Editing a nanobody against a Fibrobacter hexapeptide repeat protein

The target is a transferase family hexapeptide repeat protein from Fibrobacter, and the sequence used may be just one domain of it. The site lies on its helices and neighboring loops, a mix of charged and hydrophobic surface.

Target sequence: MNFSEFKNAIKKQAYIESASEMHIHMHEAVERSRRITAEINGGFHTADELRELFFTLTGQPADKTFALFPPFYADYGQNITVGKNVFINSGCCFQDHGGIEIGDGSLIGQQVCSA

Starting binder, a 126-residue nanobody: EVQLQASGGGLVQAGGSLRLSCAASGRTISDRPMAWFRQAPGKEREFVTAILRSGVPLSYTDSVKGRFTISRDNAKNTVYLEMNSLKPEDTAVYYCATLDRDNNGYLEREEVYDYWGQGTQVTVSS

Here is the predicted structure of the unmutated complex.
């Protein structure tokens, strides 16, 4: 093995380790979203409770003008941003791995899947 | 400033029950989430469960789901962890924690918590 081949082998191993760590972080984010959305969708919650759960999912400051009707699903949750006076109707599914931004006054209809 | 005092630990046989308490002083905790973490010997501290300001529980780790129940009594400025069907693997020091009202983050991660109790030892014998 020449010196160039040795450097490439080390570089390839470092890339493999980075990809494995990336997969672990994605799994943790999906699992967190599944836990929080299971709570949103399980049993009865008041509007204030749903608001708290949703903004816990997204990790952003709560907005008192926001409303949500369950069920709600998100891949990660933390890549969702909502403006003021947003309403998300029941059955919506957000595939937010690339980011989702919902502008002020948006009314998201039933069973909408966004990406 | 918030000071947290965890209590209620002890020695219990497998299958038994314990109720932990986390009493807060200095400031009310009714406007913020509260969490329980635990640290078994030789292991990192792990998230057990949290309760939101509203009283809604936020997730239970899979190993305790269905056996542990978190609750809060805002009038007593206290959070509880009721532990049933205890197993030897539940042996740990249990810590309660909370954060400043303005903080956001993943409540399952210990890094987001600003205030920690000293912990209470739970030992489950086989």
């Amino acid at each position: 093995m020449n010196f160039s081949e040795f450097k490439n082998a080390i570089k390839k191993q470092a890339y493999i380790e980075s990809a494995s760590e990336m997969h672990i972080h994605m799994h943790e984010a999906v699992e967190r979203s599944r836990r929080i959305t299971a709570e949103i969708n399980g049993g009865f919650h008041t509007a204030d409770e749903l608001r708290e759960l949703f903004f816990t999912l997204t990790g952003q400051p709560a907005d008192k003008t926001f409303a949500l009707f369950p069920p709600f699903y998100a891949d990660y949750g933390q890549n969702i941003t909502v403006g003021k006076n947003v309403f998300i109707n029941s059955g919506c599914c957000f595939q937010d791995h690339g980011g989702i931004e919902i502008g002020d006054g948006s009314l998201i209809g039933q069973q909408v899947c966004s990406a | 400033e918030v000071q947290l005092q965890a209590s209620g630990g002890g020695l219990v046989q497998a299958g038994g029950s314990l109720r932990l308490s986390c009493a807060a002083s200095g400031r009310t905790i009714s406007d913020r989430p509260m969490a329980w973490f635990r640290q078994a010997p030789g292991k990192e501290r792990e998230f057990v469960t949290a309760i939101l300001r509203s009283g809604v529980p936020l997730s239970y780790t899979d190993s305790v789901k269905g056996r542990f129940t978190i609750s809060r009594d805002n009038a007593k400025n206290t959070v509880y962890l009721e532990m049933n069907s205890l197993k030897p693997e539940d042996t740990a020091v249990y810590y309660c924690a909370t954060l400043d009202r303005d903080n956001n983050g993943y409540l399952e991660r210990e890094e987001v918590y600003d205030y920690w109790g000293q912990g209470t030892q739970v030992t489950v014998s086989s």

Every structure and binding effect here is a computer prediction, not a measurement. Residues are numbered sequentially along each chain, without an antibody numbering scheme. Each design edits the baseline, the best binder so far, and is compared with it.

1. What does L58→N do in the binder's CDR2 loop? Prediction: The edit is harmful. Leucine packs against target I36 and T56, whereas the asparagine design has no reliable placement on the target. A polar amide is probably a poor partner for the hydrocarbon side chain of I36. The starting binder remains the baseline.

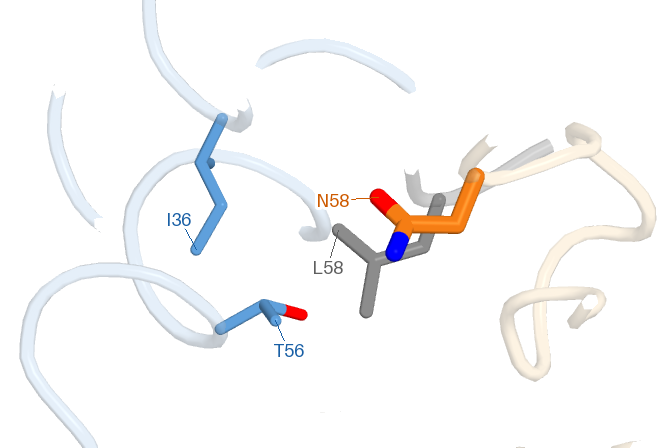
Binder edit L58→N beside target I36 and T56, with the old side chain gray, the new one orange and target residues blue, as in all close-ups. Dashes in these pictures mark polar contacts in a single prediction; some don't hold up in repeat predictions, and the text doesn't count them.

2. How does L52→V, also in CDR2, fare? Prediction: It is very harmful, and the baseline stands. Binder L52 rests against target E52 and L53, and with valine no dependable complex emerges. Valine is hydrophobic too, but being shorter and branched nearer the backbone, it may not fill the same space.

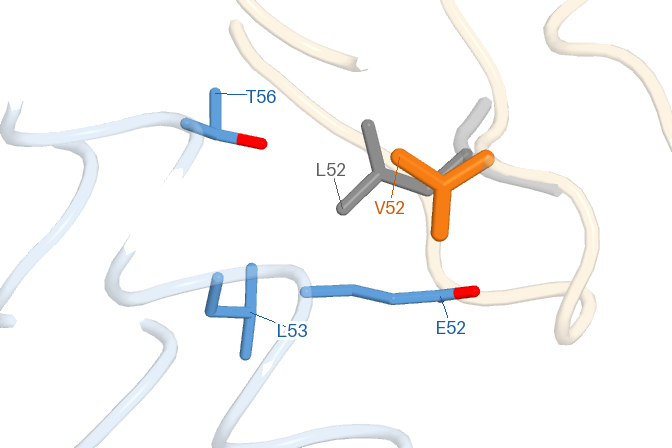
Binder edit L52→V with target E52, L53 and T56.

3. What comes of S59→W in CDR2? Prediction: This edit is helpful. Serine only grazes target R35, while tryptophan lies against R32, R35 and I36. Its broad ring plausibly suits both the isoleucine and the long arginine side chains. Binder R53 also gains a salt bridge to target E52. The new baseline carries W59.

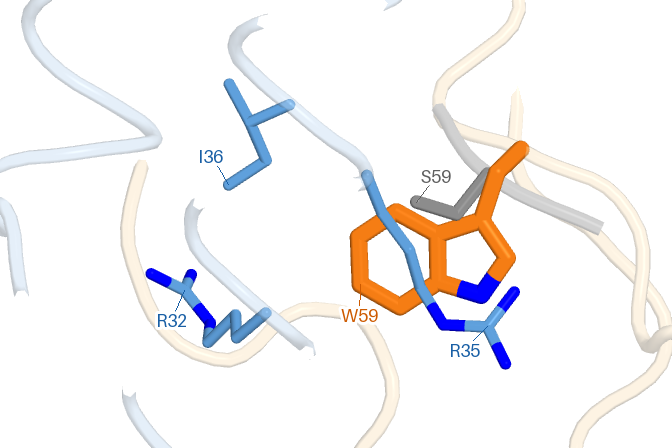
Binder edit S59→W with target R32, R35 and I36.

4. What about V56→K/W59→Y, both in CDR2? Prediction: Together they are harmful, so neither is kept. Binder V56 nestles among target E39, H45, E49 and L53, but lysine reaches only E49 and forms no salt bridge despite the nearby acids. Tyrosine keeps target R35 while giving up R32 and I36. Binder L58 and L107 gain packing on target T56, apparently too little to compensate. Either edit, or both, could be responsible.

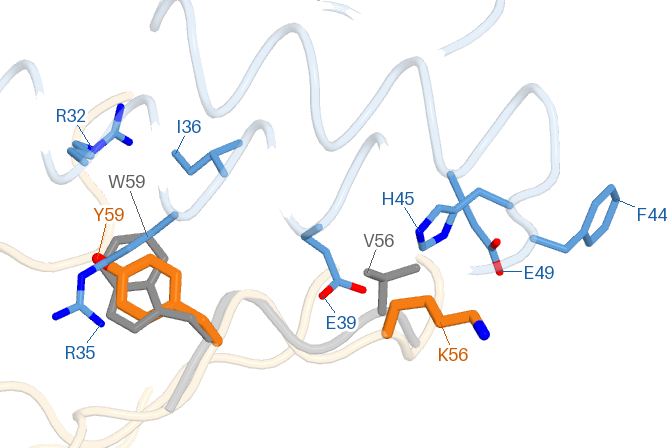
Binder edits V56→K/W59→Y with target R32, R35, I36, E39, F44, H45 and E49.

5. How does the binder respond to L52→K in CDR2? Prediction: The effect is strongly harmful. Lysine could in principle pair with target E52, yet the design finds no convincing binding position. Leucine's hydrophobic fit against target E52 and L53 seems to matter more than an opposite charge. The baseline keeps L52.

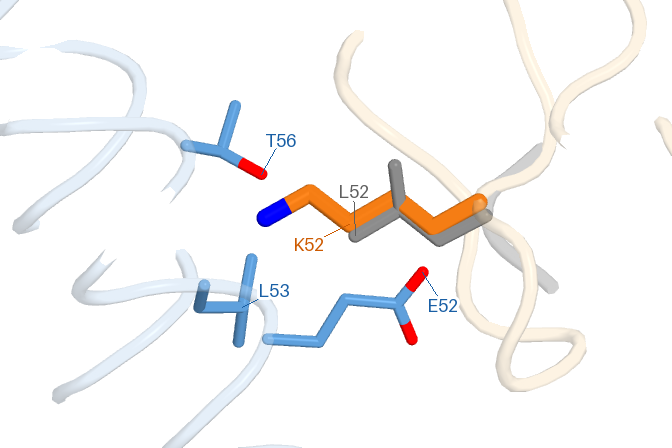
Binder edit L52→K, overlaid on the earlier design's pose, with target E52, L53 and T56.

6. What follows from S54→T in CDR2? Prediction: The edit is very helpful. Threonine preserves serine's backbone and side-chain hydrogen bonds to target E52 and adds packing on D48, E49 and E52. The pose shifts: in CDR3, binder D102 and N103 now meet target P61 and binder Y106 meets target F6, although binder R53 loses its salt bridge to E52. The added methyl group may improve the fit both locally and by reseating the nanobody. T54 joins the baseline.

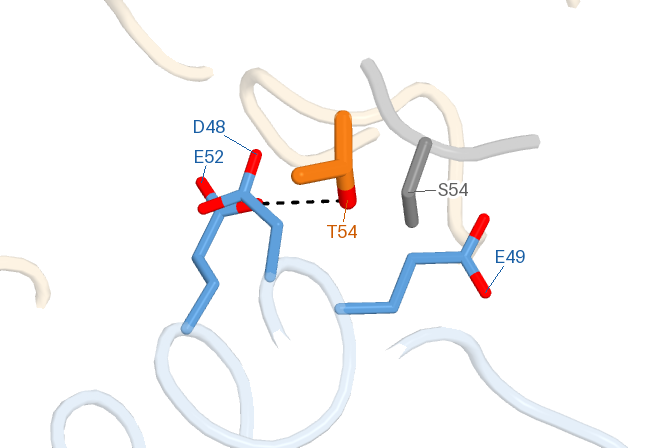
Binder edit S54→T with target D48, E49 and E52.

7. What is the effect of N104→D in CDR3? Prediction: It is harmful and is dropped. Asparagine hydrogen-bonds to target E52 and T56 and packs on T56, while aspartate holds no lasting contact. The likely reason is that a hydrogen-bond donor gives way to a negative charge beside a glutamate. Binder D102 also leaves target P61, and binder Y106 leaves target F6.

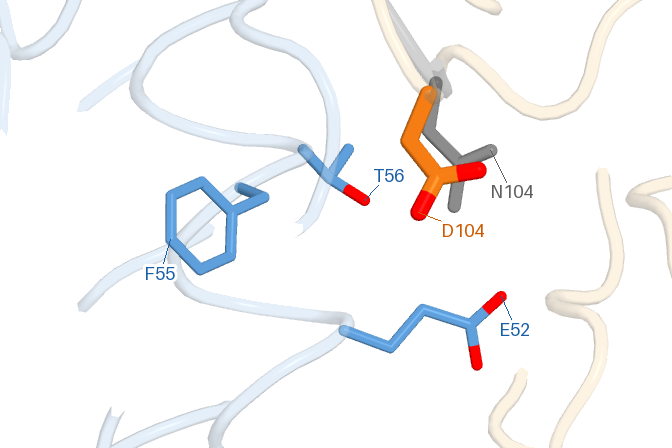
Binder edit N104→D with target E52, F55 and T56.

8. How does R101→Y in CDR3 turn out? Prediction: The change is harmful, leaving the baseline as it is. Arginine merely brushes target F3 and F6, and tyrosine, though aromatic like them, makes no stable contact. Binder D102 and N103 both come away from target P61, suggesting an indirect effect on the loop.

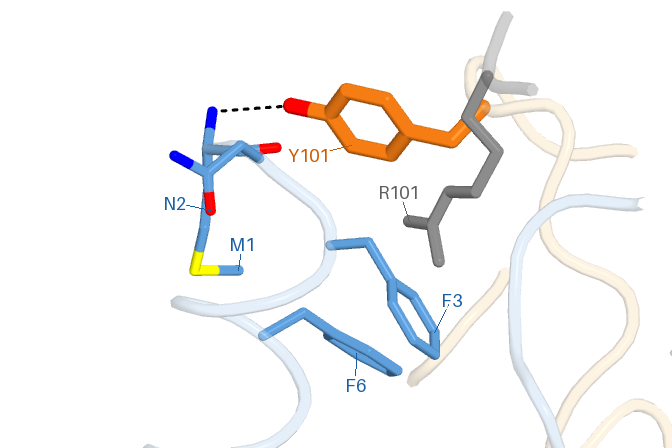
Binder edit R101→Y with target M1, N2, F3 and F6.

9. And R101→I at the same position? Prediction: Isoleucine is harmful as well, so R101 stays. It does not settle against the target, binder D102 and N103 again lose target P61, and binder Y106 stops packing on target Q78. Arginine's faint contacts explain neither result; it may instead help shape CDR3.

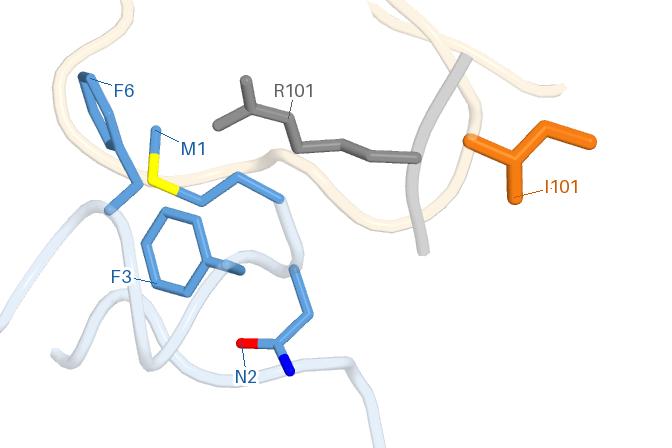
Binder edit R101→I with target M1, N2, F3 and F6.

10. What happens with W59→Q/G105→I, in CDR2 and CDR3? Prediction: The pair is harmful and is not carried forward. Glutamine just skims target R35, where tryptophan covers R32, R35 and I36. Binder G105 lightly touches target F3, R32, T56 and G59, and isoleucine there packs on G59 and Q78. Meanwhile binder N103 loses target P61, and binder Y106 loses its packing on F6 and Q78. The missing ring, crowding by isoleucine, or both may be at work.

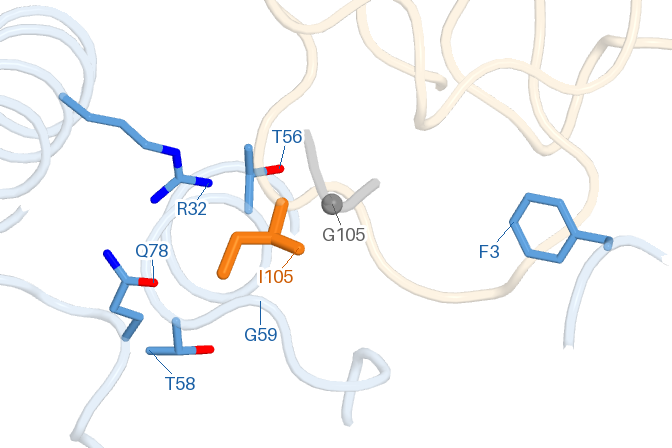
Binder edit G105→I with target F3, R32, T56, T58, G59 and Q78.

11. What do G105→A/V112→L do in CDR3? Prediction: This combination is helpful. Alanine turns glycine's glancing contacts into packing on target F6 and G59, and leucine rests on F6 as valine does. A little more hydrocarbon around that ring may tighten the fit, and alanine may stiffen the loop, but the gain cannot be assigned to one edit. Both enter the baseline.

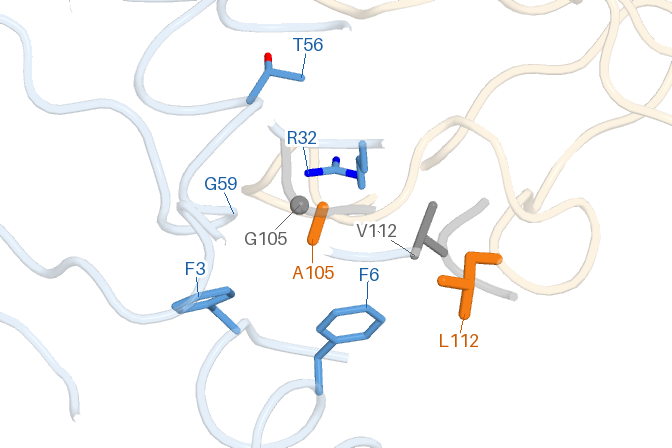
Binder edits G105→A/V112→L with target F3, F6, R32, T56 and G59.

12. Where does E108→K in CDR3 lead? Prediction: The charge reversal is very harmful. Glutamate forms a salt bridge with target R32; lysine loses it and sits near target R35, which probably repels it. The pose moves, and although binder A105 gains a backbone hydrogen bond to R32, binder D102 and N103 lose target P61, and N103 also loses F3. The baseline retains E108.

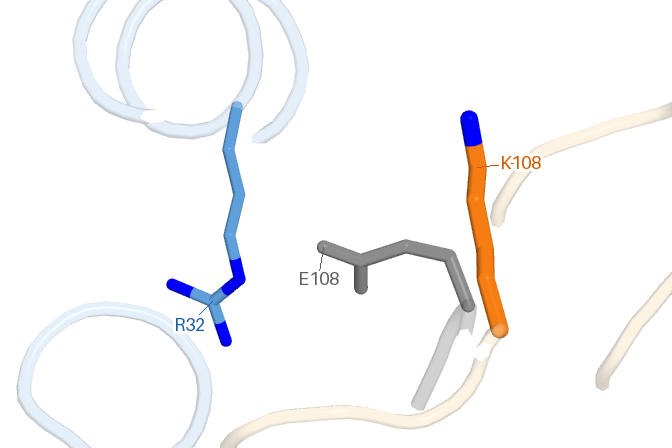
Binder edit E108→K with target R32.

13. How does L52→S in CDR2 compare? Prediction: Serine is highly harmful and is set aside. Leucine's packing on target E52 and L53 gives way to a complex too uncertain to interpret. With valine, lysine and serine all faring poorly, this spot appears to need leucine's size and shape as well as its hydrophobicity.

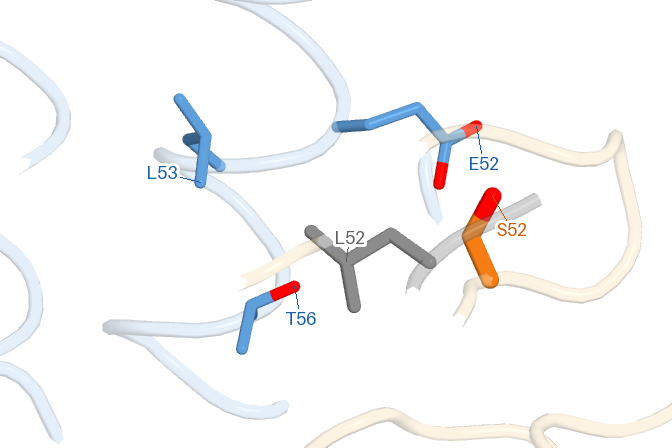
Binder edit L52→S with target E52, L53 and T56.

14. What does L112→Y bring to CDR3? Prediction: It is harmless, with about the same result as the baseline, which keeps L112. Leucine packs on target F6, whereas tyrosine has no consistent partner. Binder A105 also loses F6, and binder N103 loses target F3. New backbone hydrogen bonds, from binder N104 and A105 to target R32 and from A105 to target Q78, may offset these losses.

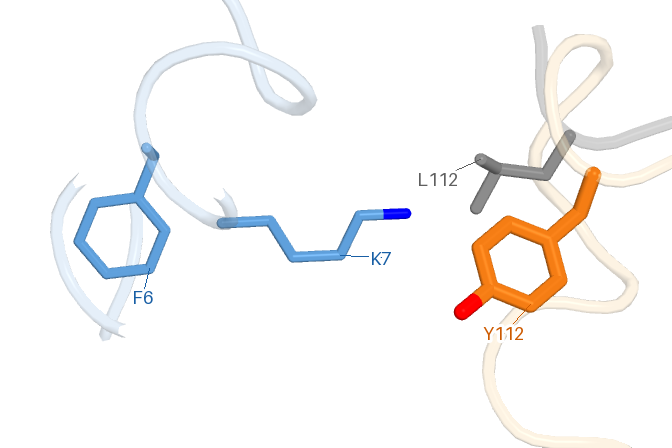
Binder edit L112→Y with target F6 and K7.

15. What results from N103→W in CDR3? Prediction: The edit is severely harmful and is not kept. Asparagine lies against target F3 and P61, while tryptophan contacts F3 and K7. Binder E111 gains target F6 and binder L112 gains F3, but binder D102 loses target P61, N104 its hydrogen bond to target T56, and A105 its packing on F6. The bulky ring probably disturbs the loop's fit.

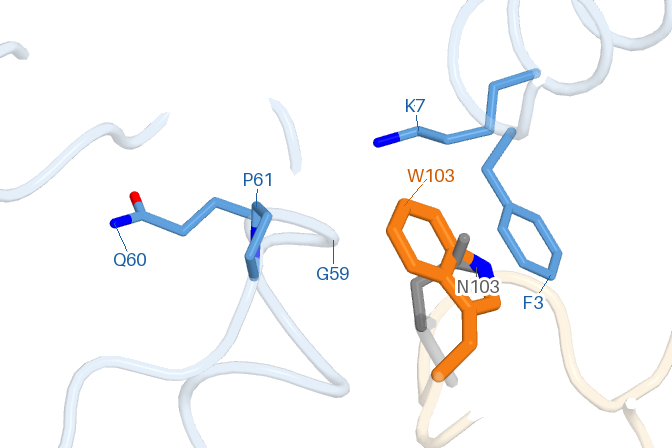
Binder edit N103→W with target F3, K7, G59, Q60 and P61.

The best binder overall is design 11, carrying S54→T/S59→W/G105→A/V112→L. It is predicted to be far better than the start, with a confidently modelled interface.

Final sequence: EVQLQASGGGLVQAGGSLRLSCAASGRTISDRPMAWFRQAPGKEREFVTAILRTGVPLWYTDSVKGRFTISRDNAKNTVYLEMNSLKPEDTAVYYCATLDRDNNAYLEREELYDYWGQGTQVTVSS

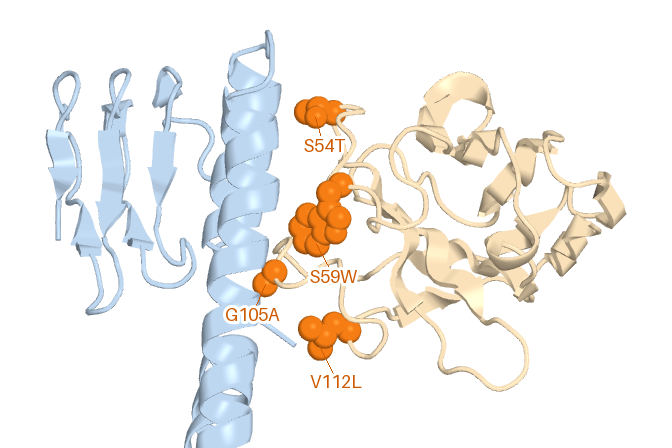
The final complex, with the target pale blue, the binder pale orange and side chains that differ from the start as orange spheres.

What does this target want from a binder? In CDR2, the predictions favor close packing on the target's helices: leucine at binder position 52 against target E52 and L53, leucine at 58 against I36, and tryptophan at 59 across R32, R35 and I36. At binder position 54 they favor threonine, which both hydrogen-bonds to target E52 and packs around it. Binder V56 fits among target E39, H45, E49 and L53, though it is changed only in a paired edit.

In CDR3, they favor a neutral amide at binder position 104 beside target T56, an acid at 108 facing R32, and a modest side chain at 103 between F3 and P61. Binder A105 and L112, favored as a pair, join Y106 around target F6, with position 112 also tolerating tyrosine. Binder R101 is worth keeping despite its slight contact. Salt bridges from binder R53 to target D48 and from framework D62 to target R35 also appear in the final model, but neither binder residue is edited.

The predictions argue against shortening or charging binder L52, an amide at 58, an acid at 104, a positive charge at 108, a bulky ring at 103, and tyrosine or isoleucine at 101. They also caution against giving up snug packing for a lysine simply because the target's acids are close by.